Mutating a minibinder against a Paenibacillus AsnC family regulator

The target is an AsnC family transcriptional regulator from Paenibacillus, possibly just one domain of it. The site lies toward its C-terminus, where an exposed strand runs beside a helical patch. All structures and binding effects here are computed, and none has been tested experimentally.

Target: MLDSIDNHILQRLAQNSRISYTDLAKEVGLSGVAVKERIDKLVNQGIIEQFSIVVNAEKLGKKISAYLELEVEPAHLNTIVEELKANEQVAVLYEMTGACLLHVHILVEDMDQMEQFMHESIYALTGILRVENQILLKRHKNQDGLNI

Starting binder, 84 residues: GRSRLTFRARSYIAKDGSALYVTIYDDEGNILFELYADENGIEMRFYPVDLDEEDREILEEYARFYARIFRRLIRRRRRRRRRR

Computed backbone of the complex, before any changes:
């Protein structure tokens, strides 16, 4: 079970994962070693799944983001999921409740790459029944939904 | 800085892959454009709405985007049938 110190550690790391163990220890009244042991335990228990970074995809040349909802035939669900999981342009993939619904976030460089993705990676798949998407013509705004 | 008009698209694909249908609609749900495609070709319709010239050009670009995709899909399916 998590105690109040564990919850404080999680909150502080969520705000800034580069906070030092020394500073965190001062906040909770422990030694730096004790804070490290608590964090290691949270990782080992799977409460902290990973340490990673959030990047600005636009500055990496990915100017277009799109949100897709796919309705798929149950017989093809597993194949479609595996193909989308392997696609480097797919940033997020969730299977949703309901009639075999997939939620897909993609990042591509431009509209030509968007067209290629939709043709080769979505419409060319067997078992896609319905596609809902939001298409953005001009990429002058960041898509905050992709920077969770 | 005024936000651009956002278009959304919804497409349906027949279970046997024989037909495709897409609508483009605005953020209020008004249908602006539809396209139907099967072995016989592509049929398109723009709905009569009051769009300024810039928004009309944007809609036409999206319509061509889907027309290009669906033409390629129809051509690909014709090849698969000939190989059987």
């Amino acid at each position: 079970m998590l105690d109040s110190i564990d919850n404080h550690i999680l909150q502080r790391l969520a705000q800034n994962s580069r906070i030092s163990y020394t500073d965190l220890a001062k906040e909770v009244g422990l030694s730096g070693v004790a804070v490290k042991e608590r964090i290691d335990k949270l990782v080992n228990q799977g409460i902290i799944e990973q340490f990673s970074i959030v990047v600005n995809a636009e500055k990496l040349g990915k100017k277009i983001s799109a949100y897709l909802e796919l309705e798929v035939e149950p017989a093809h669900l597993n194949t479609i999921v595996e193909e989308l999981k392997a696609n480097e342009q797919v940033a997020v993939l969730y299977e949703m409740t309901g009639a075999c619904l997939l939620h897909v976030h993609i990042l591509v460089e431009d509209m030509d790459q968007m067209e290629q993705f939709m043709h080769e990676s979505i419409y060319a798949l067997t078992g896609i029944l319905r596609v809902e998407n939001q298409i953005l013509l001009k990429r002058h705004k960041n898509q905050d939904g992709l920077n969770i | 800085g005024r936000s651009r008009l956002t278009f959304r698209a919804r497409s349906y694909i027949a279970k046997d892959g024989s037909a495709l249908y897409v609508t483009i609609y605005d953020d209020e749900g008004n249908i602006l454009f539809e396209l139907y495609a099967d072995e016989n070709g592509i049929e398109m319709r723009f709905y009569p709405v009051d769009l300024d010239e810039e928004d009309r050009e944007i809609l036409e670009e999206y319509a061509r985007f889907y027309a290009r995709i669906f033409r390629r899909l129809i051509r690909r399916r014709r090849r698969r049938r000939r190989r059987r």

The binder's first strand pairs with target residues L129 to I135, while its first helix lies across target M111, M114, E115, H119 and Y123. Each trial mutates the reference, the best design so far. Mutations always refer to the binder.

Trial 1. Mutant: F7V+E61Q+F65Y; predicted classification: strongly affinity-reducing. In the reference, strand residue F7 makes a backbone hydrogen bond with target I135, helix residue E61 grazes L137, and F65 rests against M111, M114 and E115. The variant has no reliable placement. A hydroxyl may be unwelcome among the methionines, but the three mutations cannot be separated.

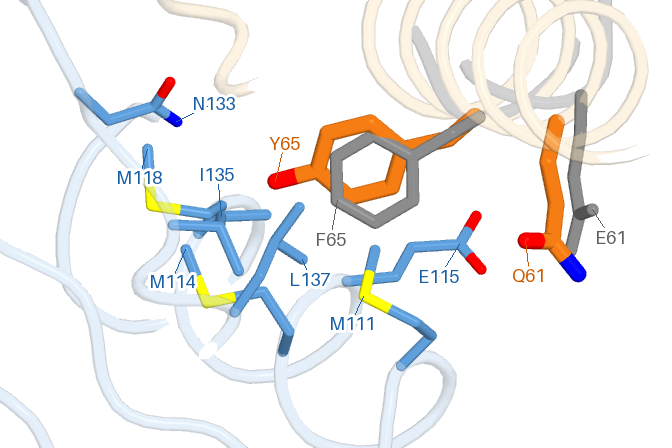
F65Y and E61Q near target M111, M114 and L137, with old side chains gray, new ones orange and target residues blue. The close-ups each come from a single predicted structure, whose polar contacts are dashed; the discussion ignores those that don't recur across predictions.

Trial 2. Carrying Y66T+R68Y+I69K, the binder is predicted to attach much less firmly. These helix positions supply Y66's contact with target Y123 and hydrogen bond to N133, R68's salt bridge with E115, and I69's packing against E115, H119 and Y123. No dependable pose emerges, plausibly because a ring, an ion pair and a hydrophobic contact go together.

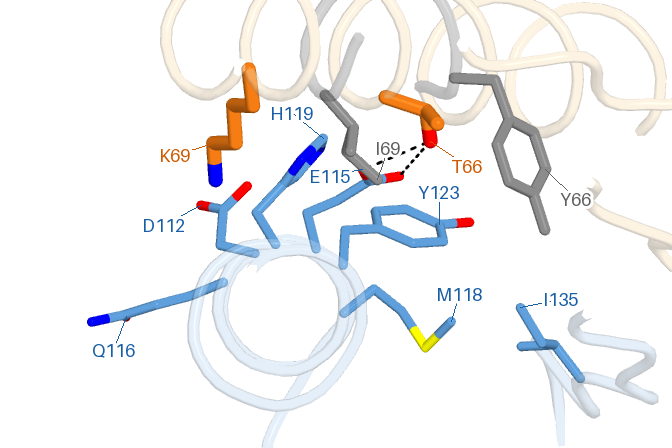
I69K and Y66T near target E115, H119 and Y123.

Trial 3. If R4Y+Y66I is applied, computed binding drops sharply. Loop residue R4 only brushes target H140, so suspicion falls on Y66I, as isoleucine cannot reproduce the hydrogen bond to N133. The variant's placement is too uncertain to confirm this.

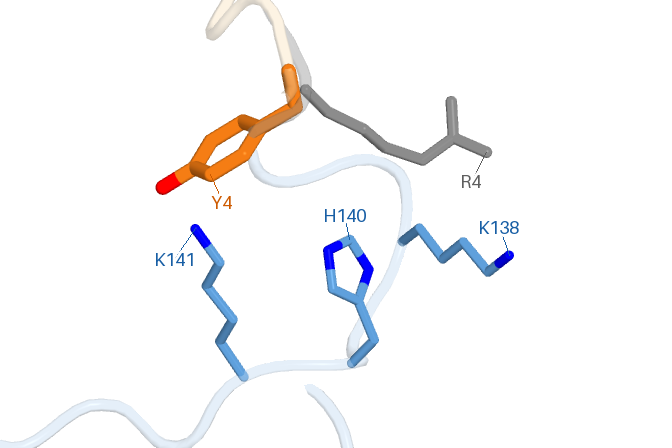
R4Y, overlaid on the earlier pose, near target K138, H140 and K141.

Trial 4. Against the target, the Y66L+F70L form is predicted to perform far worse than the reference. Both original rings touch target Y123, and the variant's position is unresolved. Leucines keep the helix face hydrophobic, so shape or the Y66 hydroxyl probably matters too.

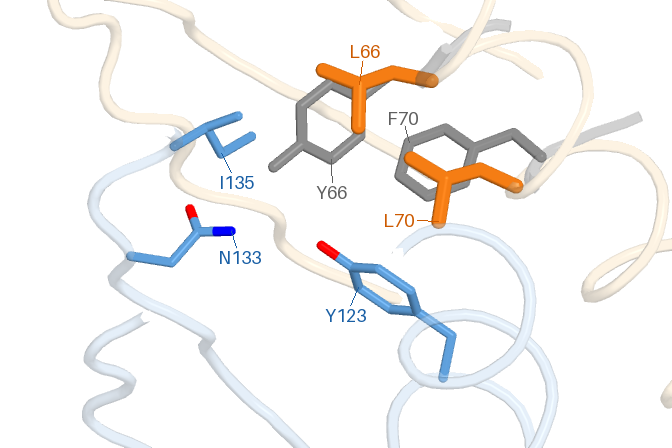
Y66L and F70L, overlaid on the earlier pose, near target Y123 and N133.

Trial 5. The model suggests that A9H+F65L leaves affinity lower than before. A9 pairs with the backbone of target N133, and F65 covers M111 and M114. Histidine may crowd the paired strands, or leucine may fit the methionines poorly; without a trustworthy pose, both remain possible.

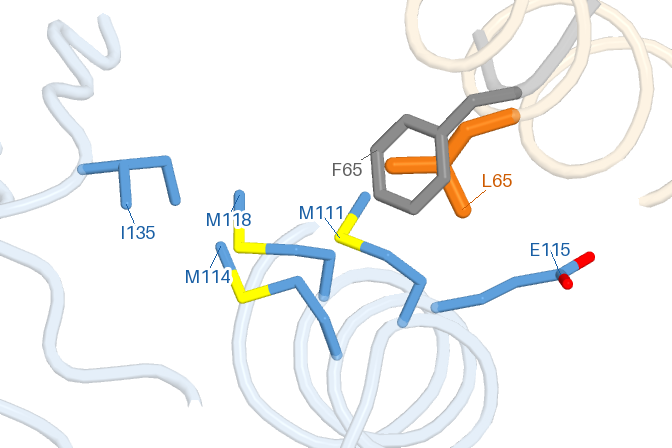
F65L near target M111, M114 and M118.

Trial 6. The R8I+S11A variant is expected to bind far less tightly than the reference. Strand residue R8 only skims target N133 and Q134, whereas S11 hydrogen-bonds to Y123 and pairs with V131. The complex cannot be modelled reliably. Alanine permits backbone pairing but has no hydroxyl, making the Y123 bond the likelier loss.

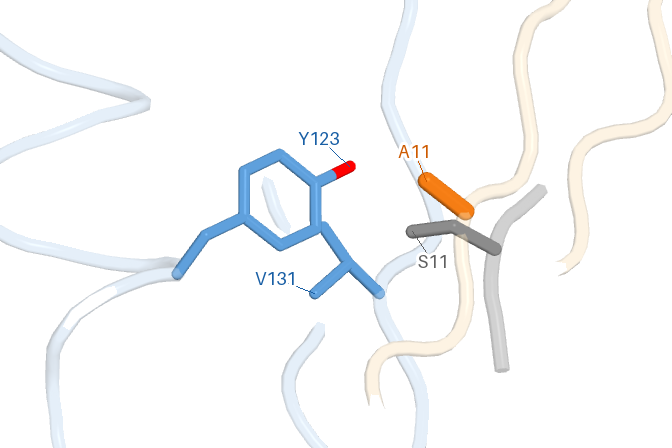
S11A, overlaid on the earlier pose, near target Y123 and V131.

Trial 7. Mutant: R8F+E61L+Y66I; predicted classification: strongly affinity-reducing. Two charged residues with marginal contacts become hydrophobic, and Y66, the partner of target Y123 and N133, is replaced again. No convincing pose results. Every variant lacking Y66 has fared badly, although none changes it alone. The starting design remains the reference.

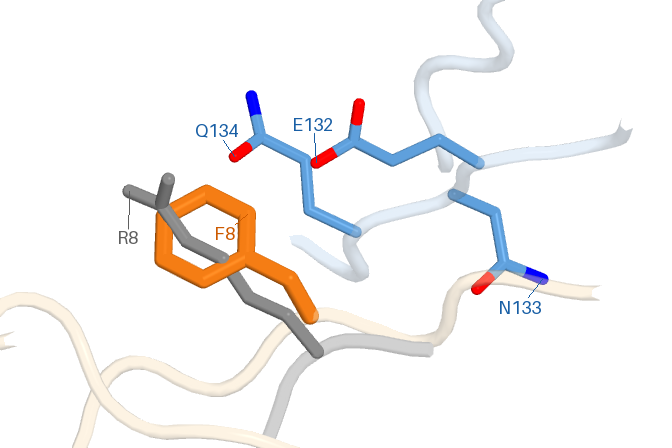
R8F near target E132, N133 and Q134.

Trial 8. Carrying K15R+F65M, the binder is predicted to attach much more firmly. Loop residue R15 keeps lysine's contact with target L129 and adds a salt bridge to E73. M65 retains contact with M111, M114 and E115, while binder E61 and Y62 now also reach M111. A flexible, unbranched side chain may let the helix settle against the target's methionines. This variant becomes the reference.

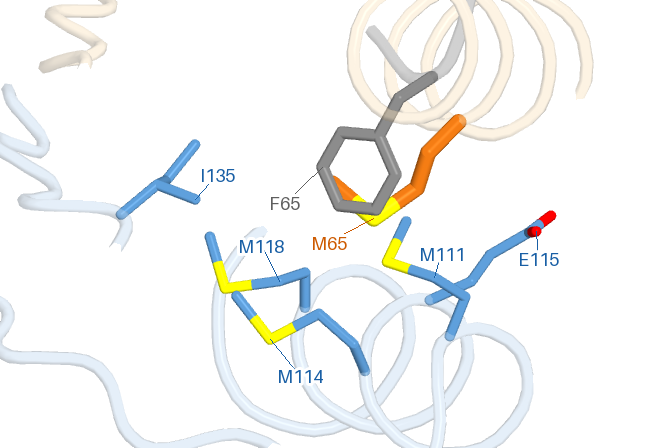
F65M near target M111, M114, E115 and M118.

Trial 9. If S3G+F7L+I13V is applied, computed binding goes up. Where S3 grazed target H140, G3 makes a backbone hydrogen bond to R139, perhaps helped by glycine's flexibility. L7 keeps its backbone bond and L137 contact and adds packing against I135. V13 preserves isoleucine's contacts with Y123, I128 and L129. Binder L5 also gains contact with R139, and R8 a salt bridge with E132. All three mutations are carried forward in the new reference.

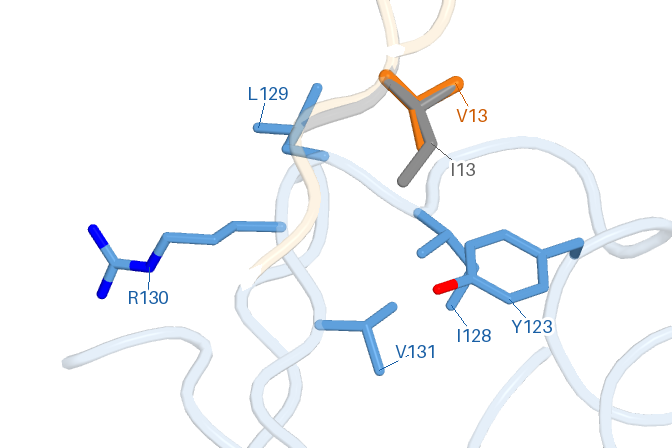
I13V near target Y123, I128 and L129.

Trial 10. Against the target, the A9D+E54D+Y62F form is predicted to perform worse than the reference. D9 adds a hydrogen bond to target N133, F62 keeps tyrosine's contacts with M111 and I135, and D54 loses a faint touch on K138. Binder R8 gains contacts with Q134, but L5 leaves R139, T6 leaves Q134, and L7 loses its backbone bond to I135. The larger residue at position 9 may disturb strand pairing.

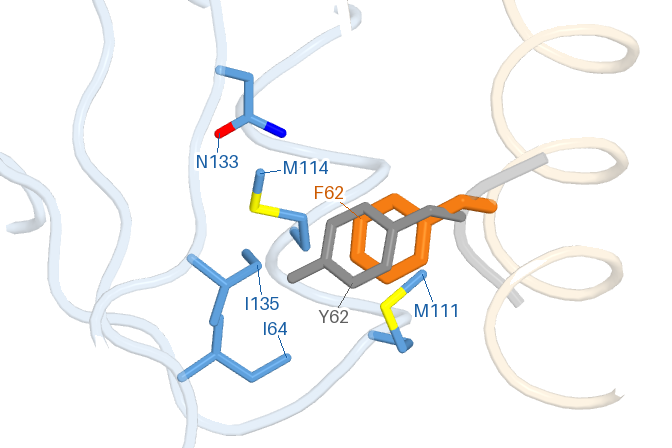
Y62F near target M111, M114 and I135.

Trial 11. The model suggests that R4D+F70Y leaves affinity far lower than before. R4 lightly touches target L136 and R139, and F70 sits against Y123; neither replacement holds a lasting contact. Binder L20 now reaches Y123, but L5, L7 and V13 lose packing against R139, L137 and L129, respectively. The added hydroxyl may displace ring 70, though the charge reversal could also contribute.

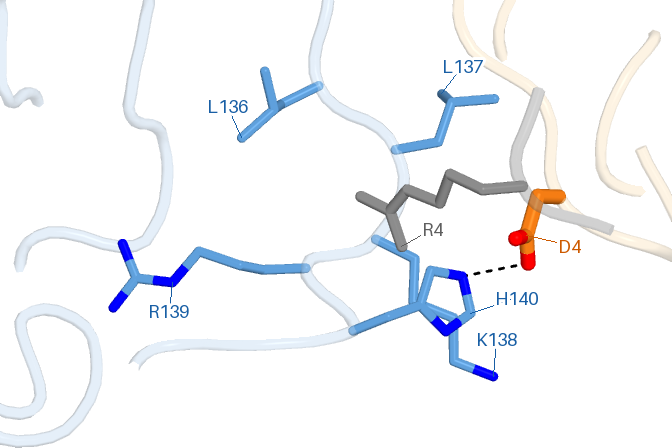
R4D near target L136, L137 and R139.

Trial 12. The L5F+Y62F+R68V variant may well bind less tightly than the reference, according to the model. F5 still touches target L137 but loses leucine's backbone bond there and its R139 contact. V68 touches E115 without the salt bridge, and binder R8 loses its bridge to E132. F62 adds contact with M114, which apparently does not offset these polar losses.

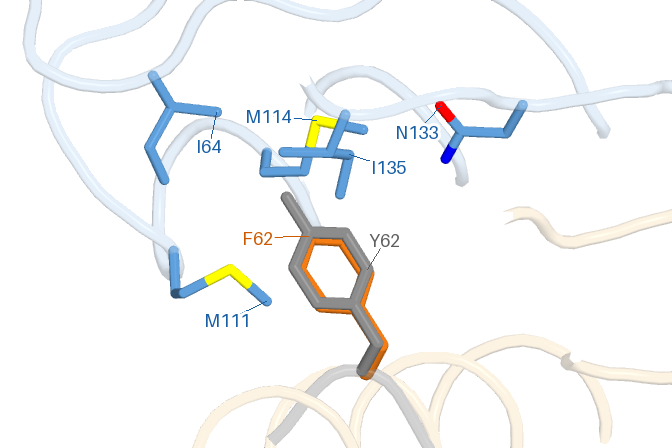
Y62F near target M111, M114 and I135.

Trial 13. Mutant: L7F+R15K; predicted classification: roughly affinity-neutral. Both positions revert to their starting residues. F7 matches leucine's contacts with target I135 and L137, while K15 keeps L129 but gives up the E73 salt bridge. That bridge thus looks dispensable, pointing indirectly to M65 as the main gain in trial 8. The reference is unchanged.

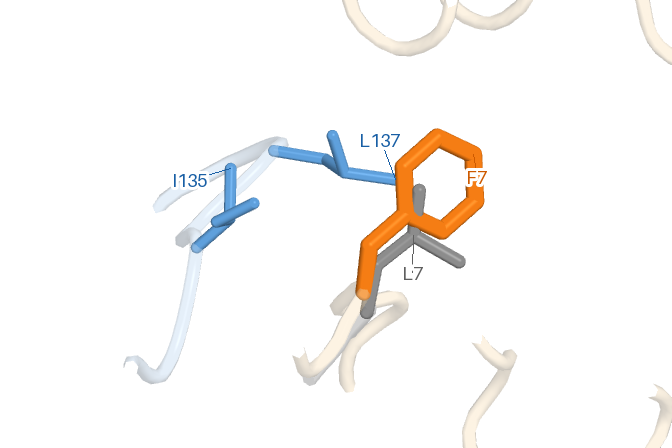
L7F near target I135 and L137.

Trial 14. Carrying S11D+L20M+F70L, the binder is predicted to attach less firmly. D11 retains the hydrogen bond to target Y123 and adds contacts with R130 and V131. On the second strand, M20 turns leucine's slight touch on Y123 into packing. However, L70 falls out of contact, and binder V13 loses both Y123 and its backbone bond to L129. These losses seem to outweigh the gains.

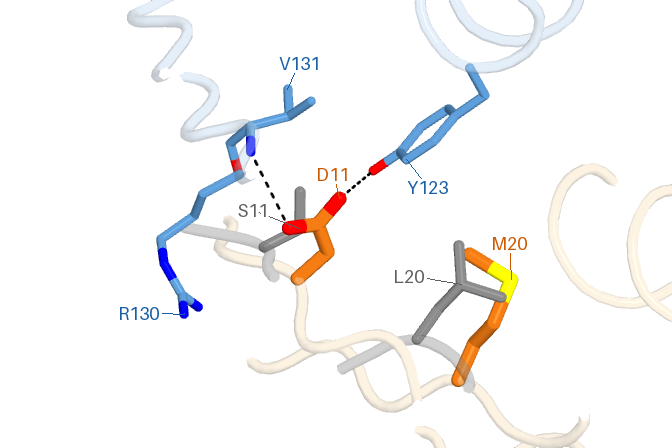
S11D and L20M near target Y123, R130 and V131.

Trial 15. If R10E+V13L is applied, computed binding goes down. E10 trades arginine's salt bridge with target E132 for one with R130, and binder Y25 loses its hydrogen bond to E132. L13 keeps its backbone bond and Y123 contact but no longer nestles against I128 and L129. Beta-branched valine and isoleucine may suit this strand position better.

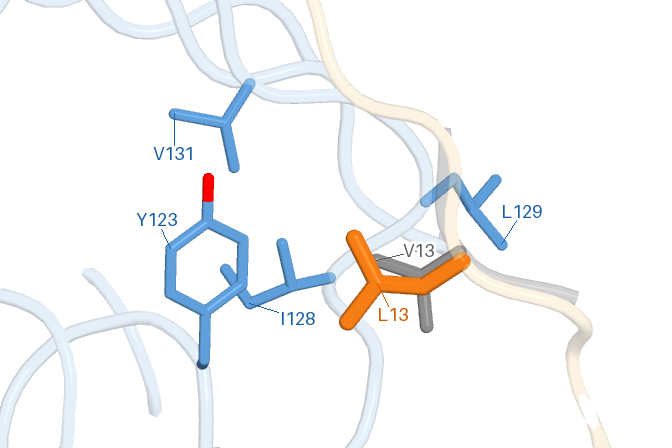
V13L near target Y123, I128 and L129.

Trial 16. Against the target, the G3K+A9K form is predicted to perform worse than the reference. K3 loses glycine's bond to target R139, possibly through repulsion or a stiffer backbone. K9 adds packing against N133, and binder R72 gains a salt bridge with E115. Yet L7 loses its L137 contact and, as in trial 10, its backbone bond to I135, again suggesting that position 9 should stay small.

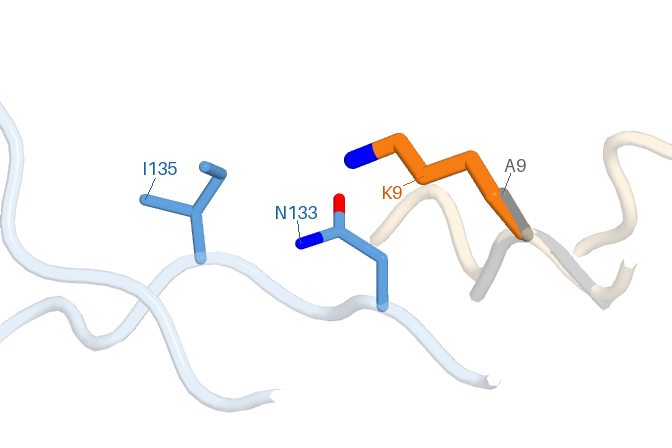
A9K near target N133 and I135.

The best design overall comes from trial 9 and carries S3G+F7L+I13V+K15R+F65M. Its interface is modelled with confidence, and it is predicted to bind far better than the start.

Final binder: GRGRLTLRARSYVARDGSALYVTIYDDEGNILFELYADENGIEMRFYPVDLDEEDREILEEYARMYARIFRRLIRRRRRRRRRR

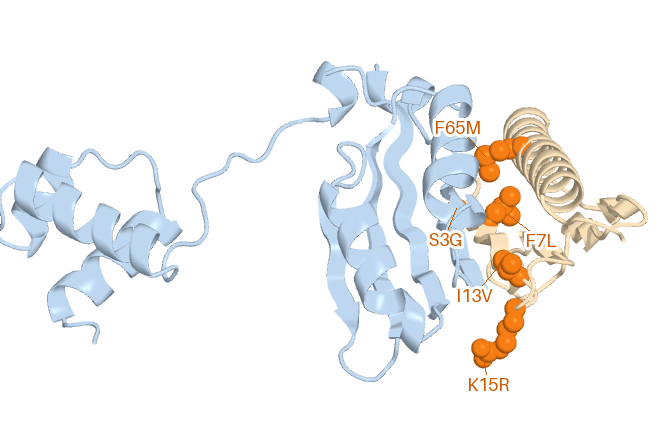
The final complex, with the target pale blue, the binder pale orange and side chains that differ from the start as orange spheres.

Since mutations came in groups, preferences at single positions are inferences. The predictions favor unbroken backbone pairing of binder positions 5, 7, 9, 11 and 13 with target L137, I135, N133, V131 and L129. Along this stretch they favor glycine at 3, leucine at 5, leucine or phenylalanine at 7, alanine at 9, arginine at 10 facing target E132, and valine or isoleucine at 13. Around target Y123, they favor serine at 11, tyrosine at 66, which also bonds to N133, and hydrophobic I69 and F70. Target M111, M114 and M118 appear best served by methionine at 65, and E115 by arginine at 68.

The predictions argue against enlarging position 9, replacing Y66 or F70, and accepting new side-chain contacts at the expense of backbone hydrogen bonds between the paired strands.